# Designing a minibinder against an HPr phosphocarrier

The starting design is a helical minibinder of 84 residues that lays its first and third helices against the target, an HPr-family phosphocarrier from Oscillospiraceae. All structures and binding effects described here are computed, and none has been measured.

Target sequence: MLSTLRVMGGGEMVSEEVTVLNLLGLHARPIAKLVKTLSGSGDSVSLWKGDHSADAKDIYQIMMLDAKCGDQLKVCVDGPDESKTLETVVELFRAKFNET

Starting binder: MNKEKEAEDEGERRERLRKMERKIYENIRETLEDLEGEEGVEEAKEMLENAWENGEFDPEVFNAVLSALLDIIDKADEEERRRR

Predicted starting complex, target first:
């Protein structure tokens, strides 16, 4: 019912900074989990490491960021469920992708 | 002059790409080794090694291997939750 306000209000996206907390960084396994989590979403999700960006639905692009333990990334989400999607991604980072 | 600079820039770009491709290959290989015993691991290993040995390491091959890896990880995570 009120969902049309977003269309009329326009253009808002959400973002939050996250830190890579798992010791091995964004290697194949955590990246696969991130991409799987987002595979059903219609939202646009990107990760930024400084000036370098990656589509968070593209494992190859995320690997090219070469994000290591201790690195800070910016997560940007734009779409119909952007707040929920952002919260989900932030929690994956906070939980260290369930690894050490 | 311009040709020499462009050749140097291209060489640096290719070397960075090859280095990253090797890192990606090693990451996938190590992840599959950690998942030995899970359904689909041997097939994914075959896909990875075949592509690497044939020099067909391109985005489509990566995506196929990574998609298979994603399925294996999803099943492993589901199994872990059931044991709790």

From the binder's first helix, Met20, Ile24 and Asn27 rest on target Tyr60, Met63, Met64, Asp66 and His27, while Lys23 forms a salt bridge with target Asp66. From its third helix, Phe62 and Leu66 meet target Ile59, Tyr60 and Met63. Further along, binder Leu70, Ile73 and Asp74 face the target helix bearing Arg29, Ala32, Val35 and Lys36.

Each candidate is made from the running best and compared with it. Substitutions always refer to the binder.

## Around the target's Tyr60 and Met64

Q: Binder Phe62 lies against target Tyr60. What happens when F62E trades its ring for an acid?

A: Computed binding is about the same, and the starting design remains the running best. Glu62 still leans on Tyr60, so this contact apparently does not require a ring.

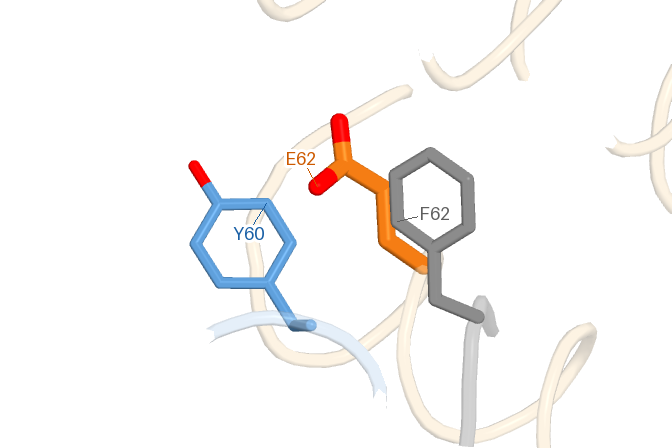
F62E beside target Tyr60, with the old side chain in gray, the new one in orange and target residues in blue. In every panel, a dashed line is a polar contact in that particular model; the text goes by what most predictions agree on, which may be fewer bonds.

Q: Binder Ile24 sits on target Tyr60 and Met63. How does the longer, unbranched side chain of I24M fare?

A: The prediction is essentially level, so Ile24 stays. Methionine keeps these contacts and also reaches target Met64. Either hydrophobic residue seems to cover this oily patch adequately.

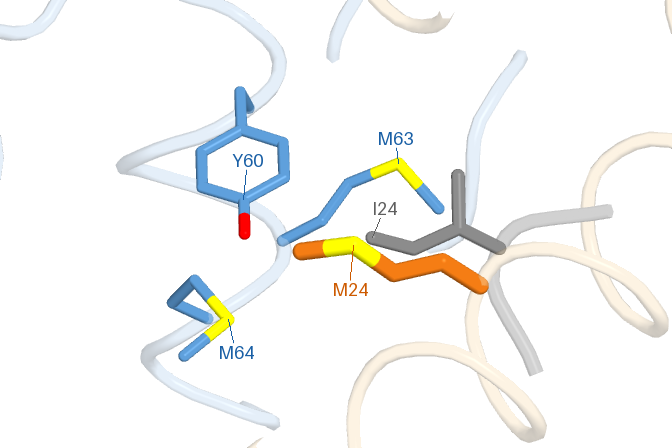
I24M with target Tyr60, Met63 and Met64.

Q: Binder Lys19 has no lasting contact with the target. Does K19R matter?

A: The score hardly moves, and the substitution is dropped. Arginine keeps the positive charge and likewise finds no partner.

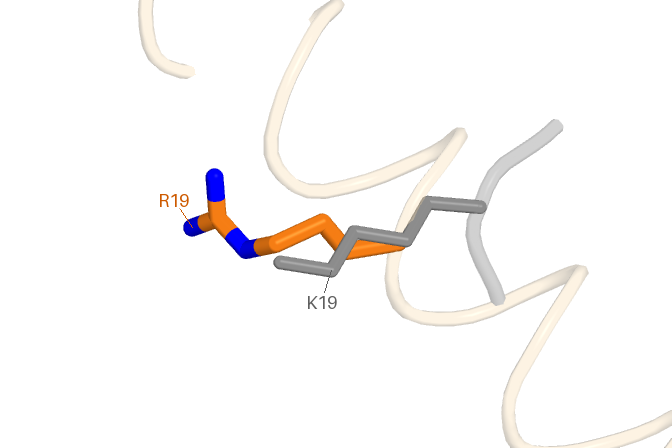
K19R, with no target residue near enough to draw.

## Across both binding helices

Q: Binder Asn27 touches target His27, Phe62 touches target Tyr60, and Ile73 touches target Arg29. What do N27M, F62I and I73E do together?

A: The candidate is a poorer predicted binder and is set aside. Its placement on the target is uncertain, so no new contacts can be trusted. Losing a small polar group at 27 or a hydrophobic one at 73 could matter, but the substitutions cannot be judged separately.

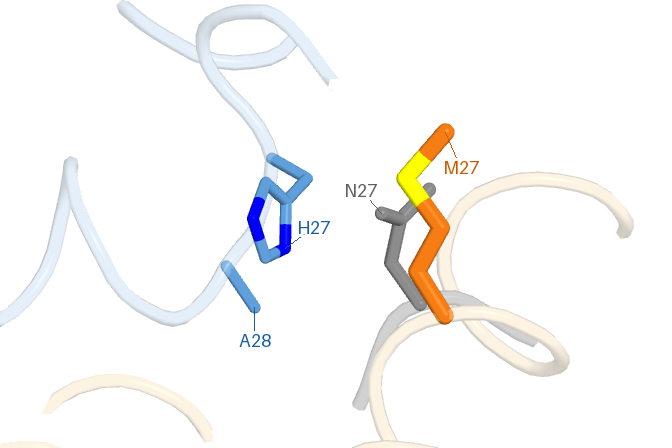
N27M near target His27 and Ala28, with the candidate laid onto the earlier design's pose.

Q: Binder Met20 rests on target Met64 and Asp66, Ile28 grazes target Ala28 and Met63, and Leu70 covers target Ala32, Val35 and Lys36. What follows from M20E, I28V and L70H?

A: Computed binding goes down, and the starting design is retained. The model again gives no reliable arrangement. An acid near target Asp66 or a polar ring on a hydrophobic surface might be unfavorable, though neither is tested alone.

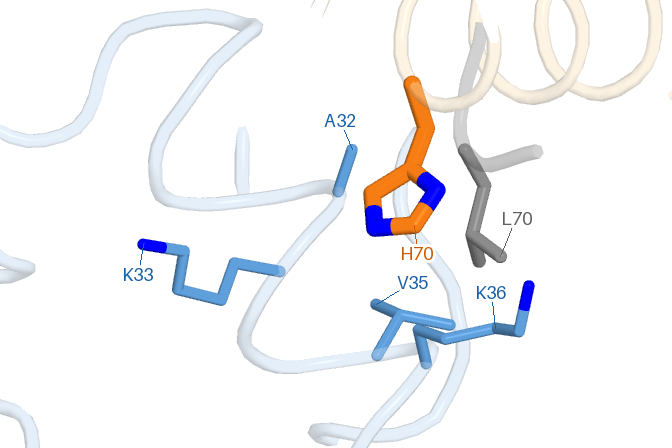
L70H with target Ala32, Lys33, Val35 and Lys36.

## The first helix near the target's Tyr60 and Asp66

Q: What if M20K alone replaces the methionine lying on target Met64 and Asp66?

A: The two designs roughly tie in the prediction, and Met20 stays. Lysine still lies along Met64 and hydrogen-bonds to its backbone, but loses the Asp66 contact. The gain and loss may cancel.

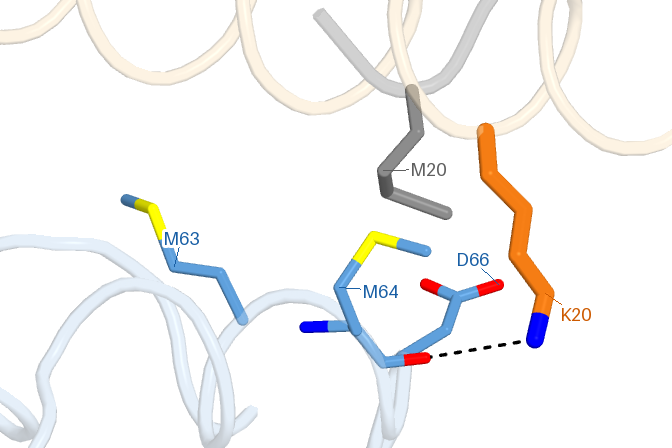
M20K with target Met63, Met64 and Asp66.

Q: Binder Glu21 makes no stable contact with the target. What does E21H bring?

A: This candidate comes out ahead in the prediction and becomes the running best. His21 packs against target Tyr60 and hydrogen-bonds to it. Histidine offers both a flat ring and polar nitrogens, which probably makes it a good match for tyrosine.

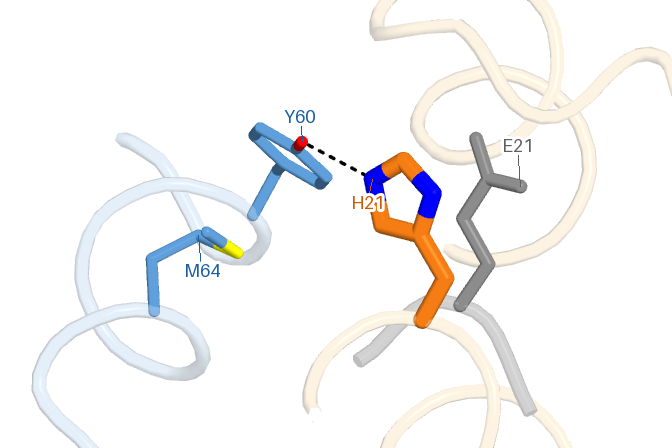
E21H with target Tyr60 and Met64.

## Position 70 and sites further afield

Q: In the running best, binder Leu70 touches only target Ala32. How does the shorter side chain of L70V compare?

A: It is superior by the score and is carried forward. Val70 meets target Ala32, Lys36 and Ile59, and binder Phe57, in a loop, now rests on target Tyr60. A smaller residue that touches more suggests that the surfaces can settle closer together.

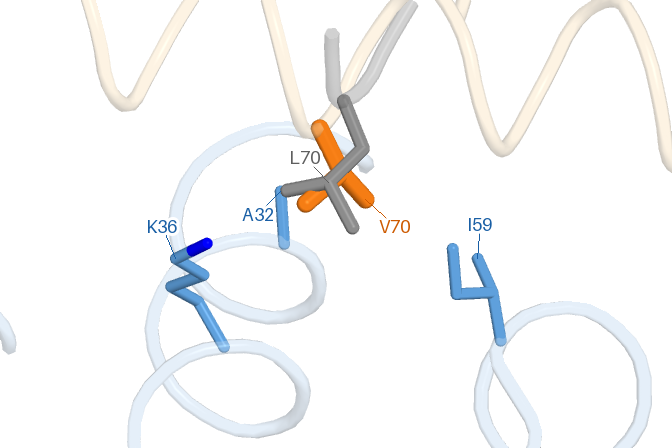
L70V with target Ala32, Lys36 and Ile59.

Q: Binder Met20 contacts target Met64 and Asp66, Phe62 now has no steady partner, and Val70 sits among target Ala32, Lys36 and Ile59. What comes of M20L, F62I and V70W?

A: Computed binding goes down sharply, and the candidate is discarded. Leu20 keeps methionine's contacts and Ile62 touches target Tyr60, but Trp70 retains only Lys36, and binder Thr31 loses its contact with target Ala28. Tryptophan's bulk is the likeliest cause, although the other substitutions may contribute.

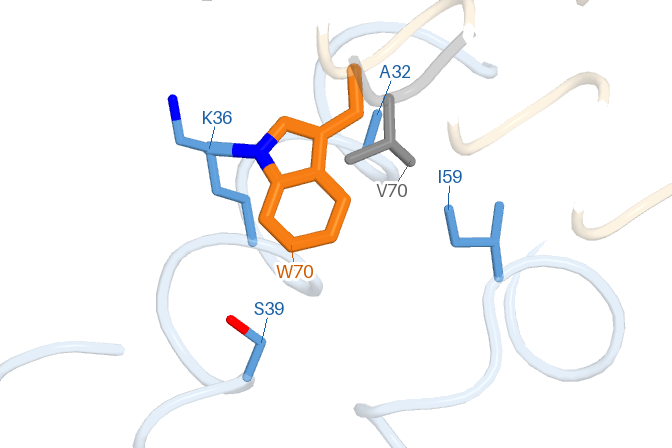
V70W with target Ala32, Lys36, Ser39 and Ile59.

Q: Met1, at the tip of the binder, makes no regular target contact. Is M1N felt?

A: Predicted binding is nearly unchanged, so Met1 remains. Asparagine does not engage the target either.

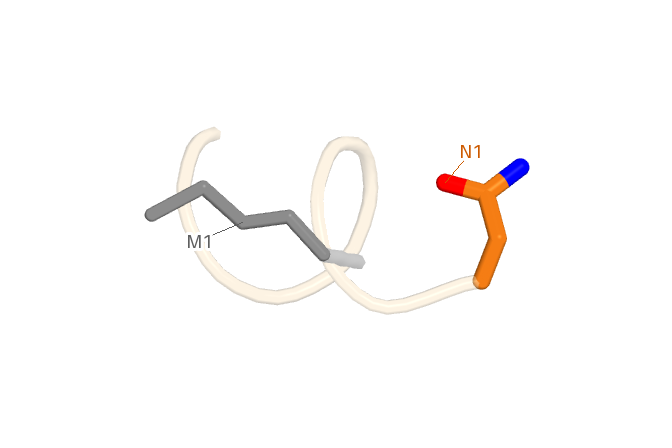
M1N, with the old binder laid onto the new pose and no target residue near enough to draw.

Q: What does V70F do by itself to the site where valine meets target Ala32, Lys36 and Ile59?

A: It is expected to hurt, and Val70 is kept. Phenylalanine touches Ala32 and Ile59 but loses Lys36. Since valine also outscores leucine, the site appears to favor a compact side chain over a larger hydrophobic one.

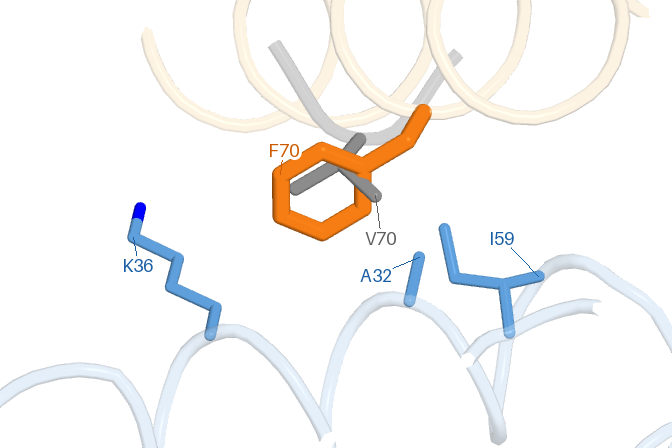
V70F with target Ala32, Lys36 and Ile59.

## Around the target's His27, Ala28 and Arg29

Q: Binder Ile73 now lies against target Arg29 and Lys33. How does I73Y perform?

A: The candidate falls behind in the prediction and is not adopted. Tyr73 keeps Arg29 but touches target Ala32 in place of Lys33. Aromatic rings often pair well with arginine, yet this one may be too bulky for the space between the helices.

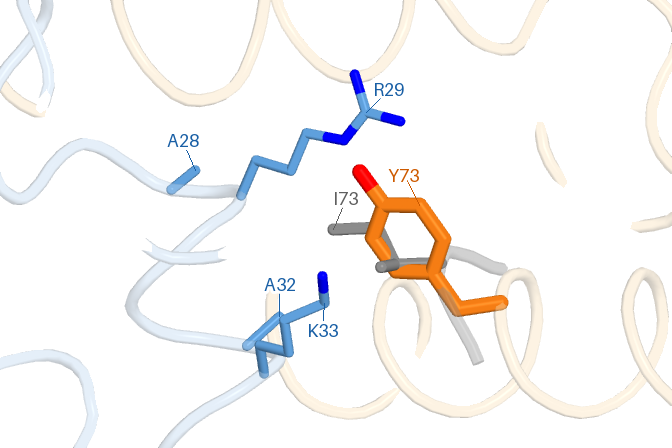
I73Y with target Ala28, Arg29, Ala32 and Lys33.

Q: Binder Asn27 touches target His27 and now hydrogen-bonds to the backbone of target Ala28. What is the effect of N27Y?

A: It is inferior by the score, leaving the running best unchanged. Tyr27 touches target His27 and Met63 but gives up the backbone bond. Binder Asn63 gains hydrogen bonds to target Asp58 and the Tyr60 backbone, while binder Thr31, Phe57 and Val70 lose target Ala28, Tyr60 and Lys36, respectively. Such scattered changes suggest that the large ring shifts the whole binder.

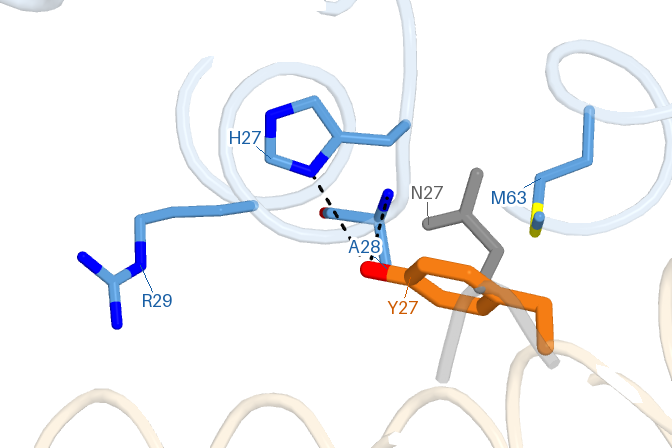
N27Y with target His27, Ala28, Arg29 and Met63.

Q: And if N27D replaces that same asparagine, with its His27 contact and Ala28 backbone bond?

A: Computed binding goes up, making this the running best. Asp27 preserves both interactions and also packs against target Ala28. That alanine begins a helix, where exposed backbone NH groups tend to welcome a negative charge, which may explain aspartate's advantage over the similarly shaped asparagine.

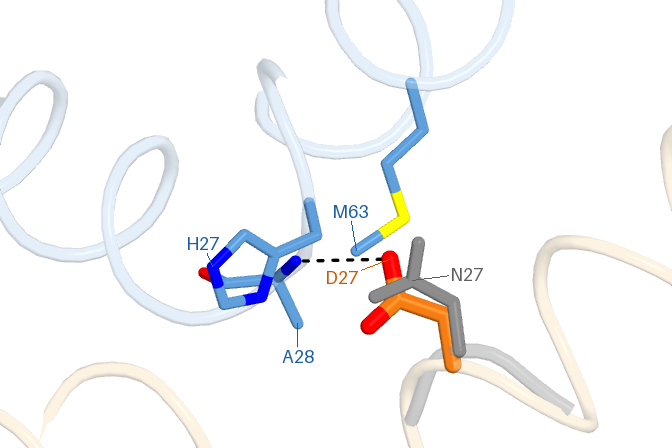
N27D with target His27, Ala28 and Met63.

## The binder's tip and the length of its helices

Q: Binder Met1 still has no steady target partner. What does M1N do in this background?

A: The prediction is much the same, and the substitution is left out. Asn1 also stays clear of the target, so the tip seems uninvolved.

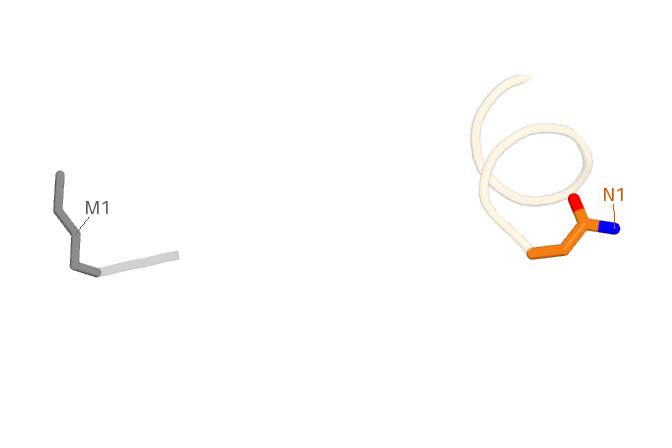
M1N, with the old binder overlaid on the new pose and no target residue within drawing range.

Q: Binder Thr31 rests on target Ala28. What happens when T31A shortens it?

A: The result is a far poorer predicted binder, so Thr31 stays. Alanine only brushes Ala28. Threonine probably fills a space needed to seat this part of the helix, though the weakened contact alone hardly explains so large a drop.

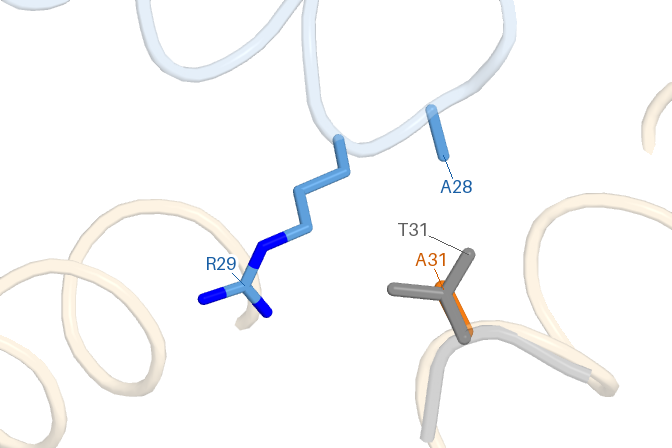
T31A with target Ala28 and Arg29.

Q: Binder Glu8 has no stable target contact, Leu66 touches target Ile59 and Tyr60, and Ile73 now touches target Arg29 and Ala32. How do E8L, L66A and I73V fare together?

A: The combination is expected to help, and all three enter the running best. Leu8 remains out of contact, Ala66 keeps only Ile59, and Val73 keeps isoleucine's partners. Meanwhile, binder Thr31 gains target Arg29, Leu69 gains Ala32, and Val70 gains Val35. Smaller side chains may let the third helix lie closer, but no single substitution can be credited.

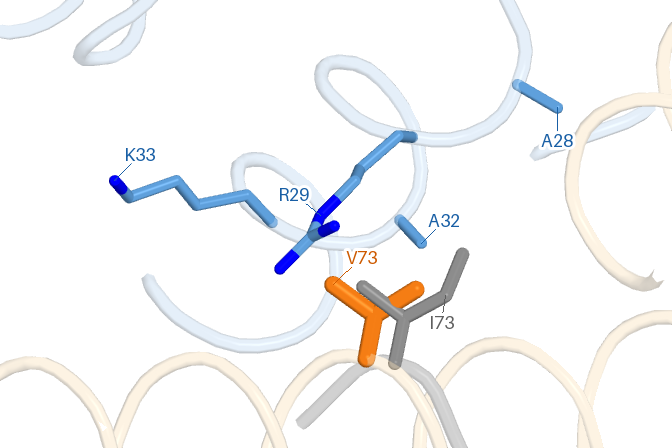
I73V with target Ala28, Arg29, Ala32 and Lys33.

Q: Binder Ile24 now covers target Tyr60, Met63 and Met64. What does I24M do in this setting?

A: Neither design clearly leads in the prediction, and Ile24 is retained. Methionine covers the same residues, while binder Asp27 reaches target Met63 and binder Asp77 forms a salt bridge with target Lys33. Added contacts evidently need not raise the score.

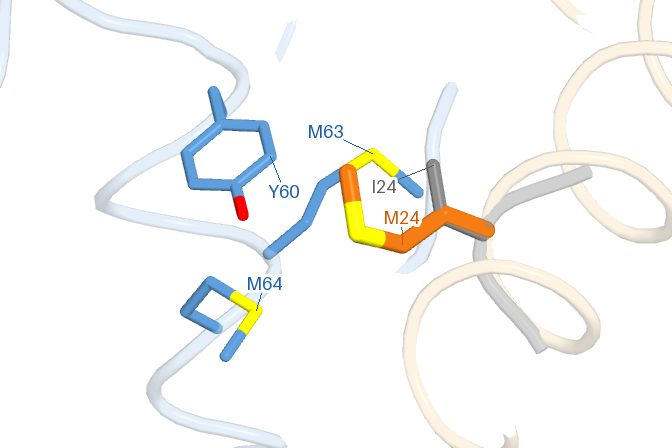
I24M against target Tyr60, Met63 and Met64.

Q: Binder Asn63 makes no persistent target contact in the running best. What about N63R?

A: Computed binding holds roughly steady, so Asn63 stays. Despite its length and charge, arginine finds no lasting partner.

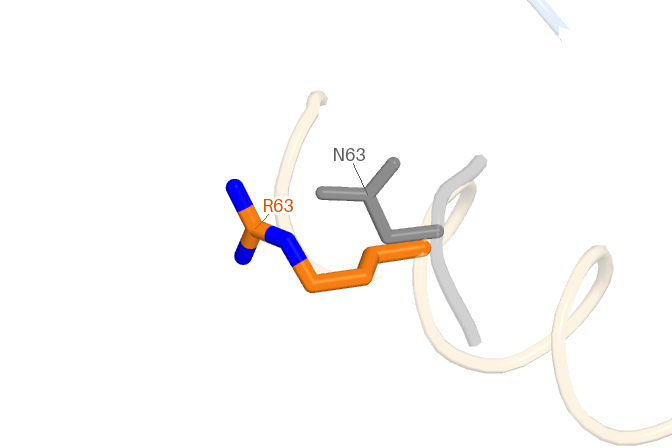
N63R, with no target residue close enough to show.

## The interface as a whole

The best design overall carries E8L, E21H, N27D, L66A, L70V and I73V. It is a far better predicted binder than the starting design, and its interface is modelled with confidence.

Final binder: MNKEKEALDEGERRERLRKMHRKIYEDIRETLEDLEGEEGVEEAKEMLENAWENGEFDPEVFNAVASALVDIVDKADEEERRRR

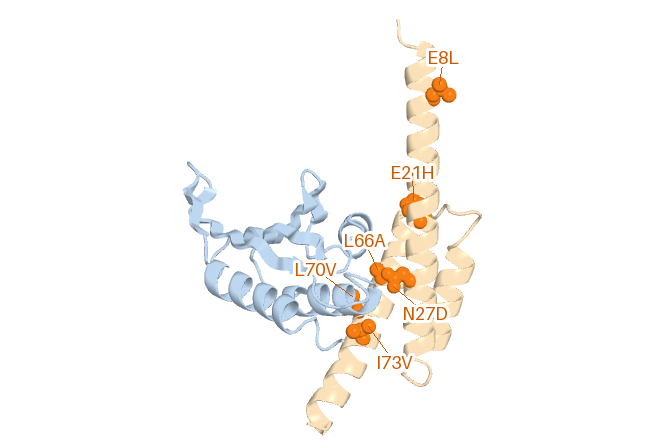
The final complex, with the target in pale blue, the binder in pale orange and side chains that differ from the start as orange spheres.

On the binder's first helix, the predictions favor histidine at 21 to pair with target Tyr60, and isoleucine or methionine at 24 to cover target Tyr60, Met63 and Met64. Binder Met20, Ile28, Phe57 and Phe62 surround that patch, though 20 and 62 tolerated charged replacements in the starting design. Near target His27 and Ala28, the preference is for aspartate at 27, bonding to the backbone, with threonine at 31.

On the third helix, the predictions favor compact hydrophobic residues, most clearly valine at 70 against target Ala32, Val35, Lys36 and Ile59. Binder Ala66 and Val73 fit that pattern, although their support comes only from a combined change. Salt bridges border the modelled interface, joining binder Lys23 to target Asp66, binder Asp74 to target Lys36, and binder Asp77 and Glu80 to target Arg29.

The changes to avoid, according to the predictions, are large aromatic rings at binder positions 27, 70 and 73, and trimming Thr31 to alanine. This target appears to favor a close fit of modest side chains, with polar groups placed where they meet a specific partner.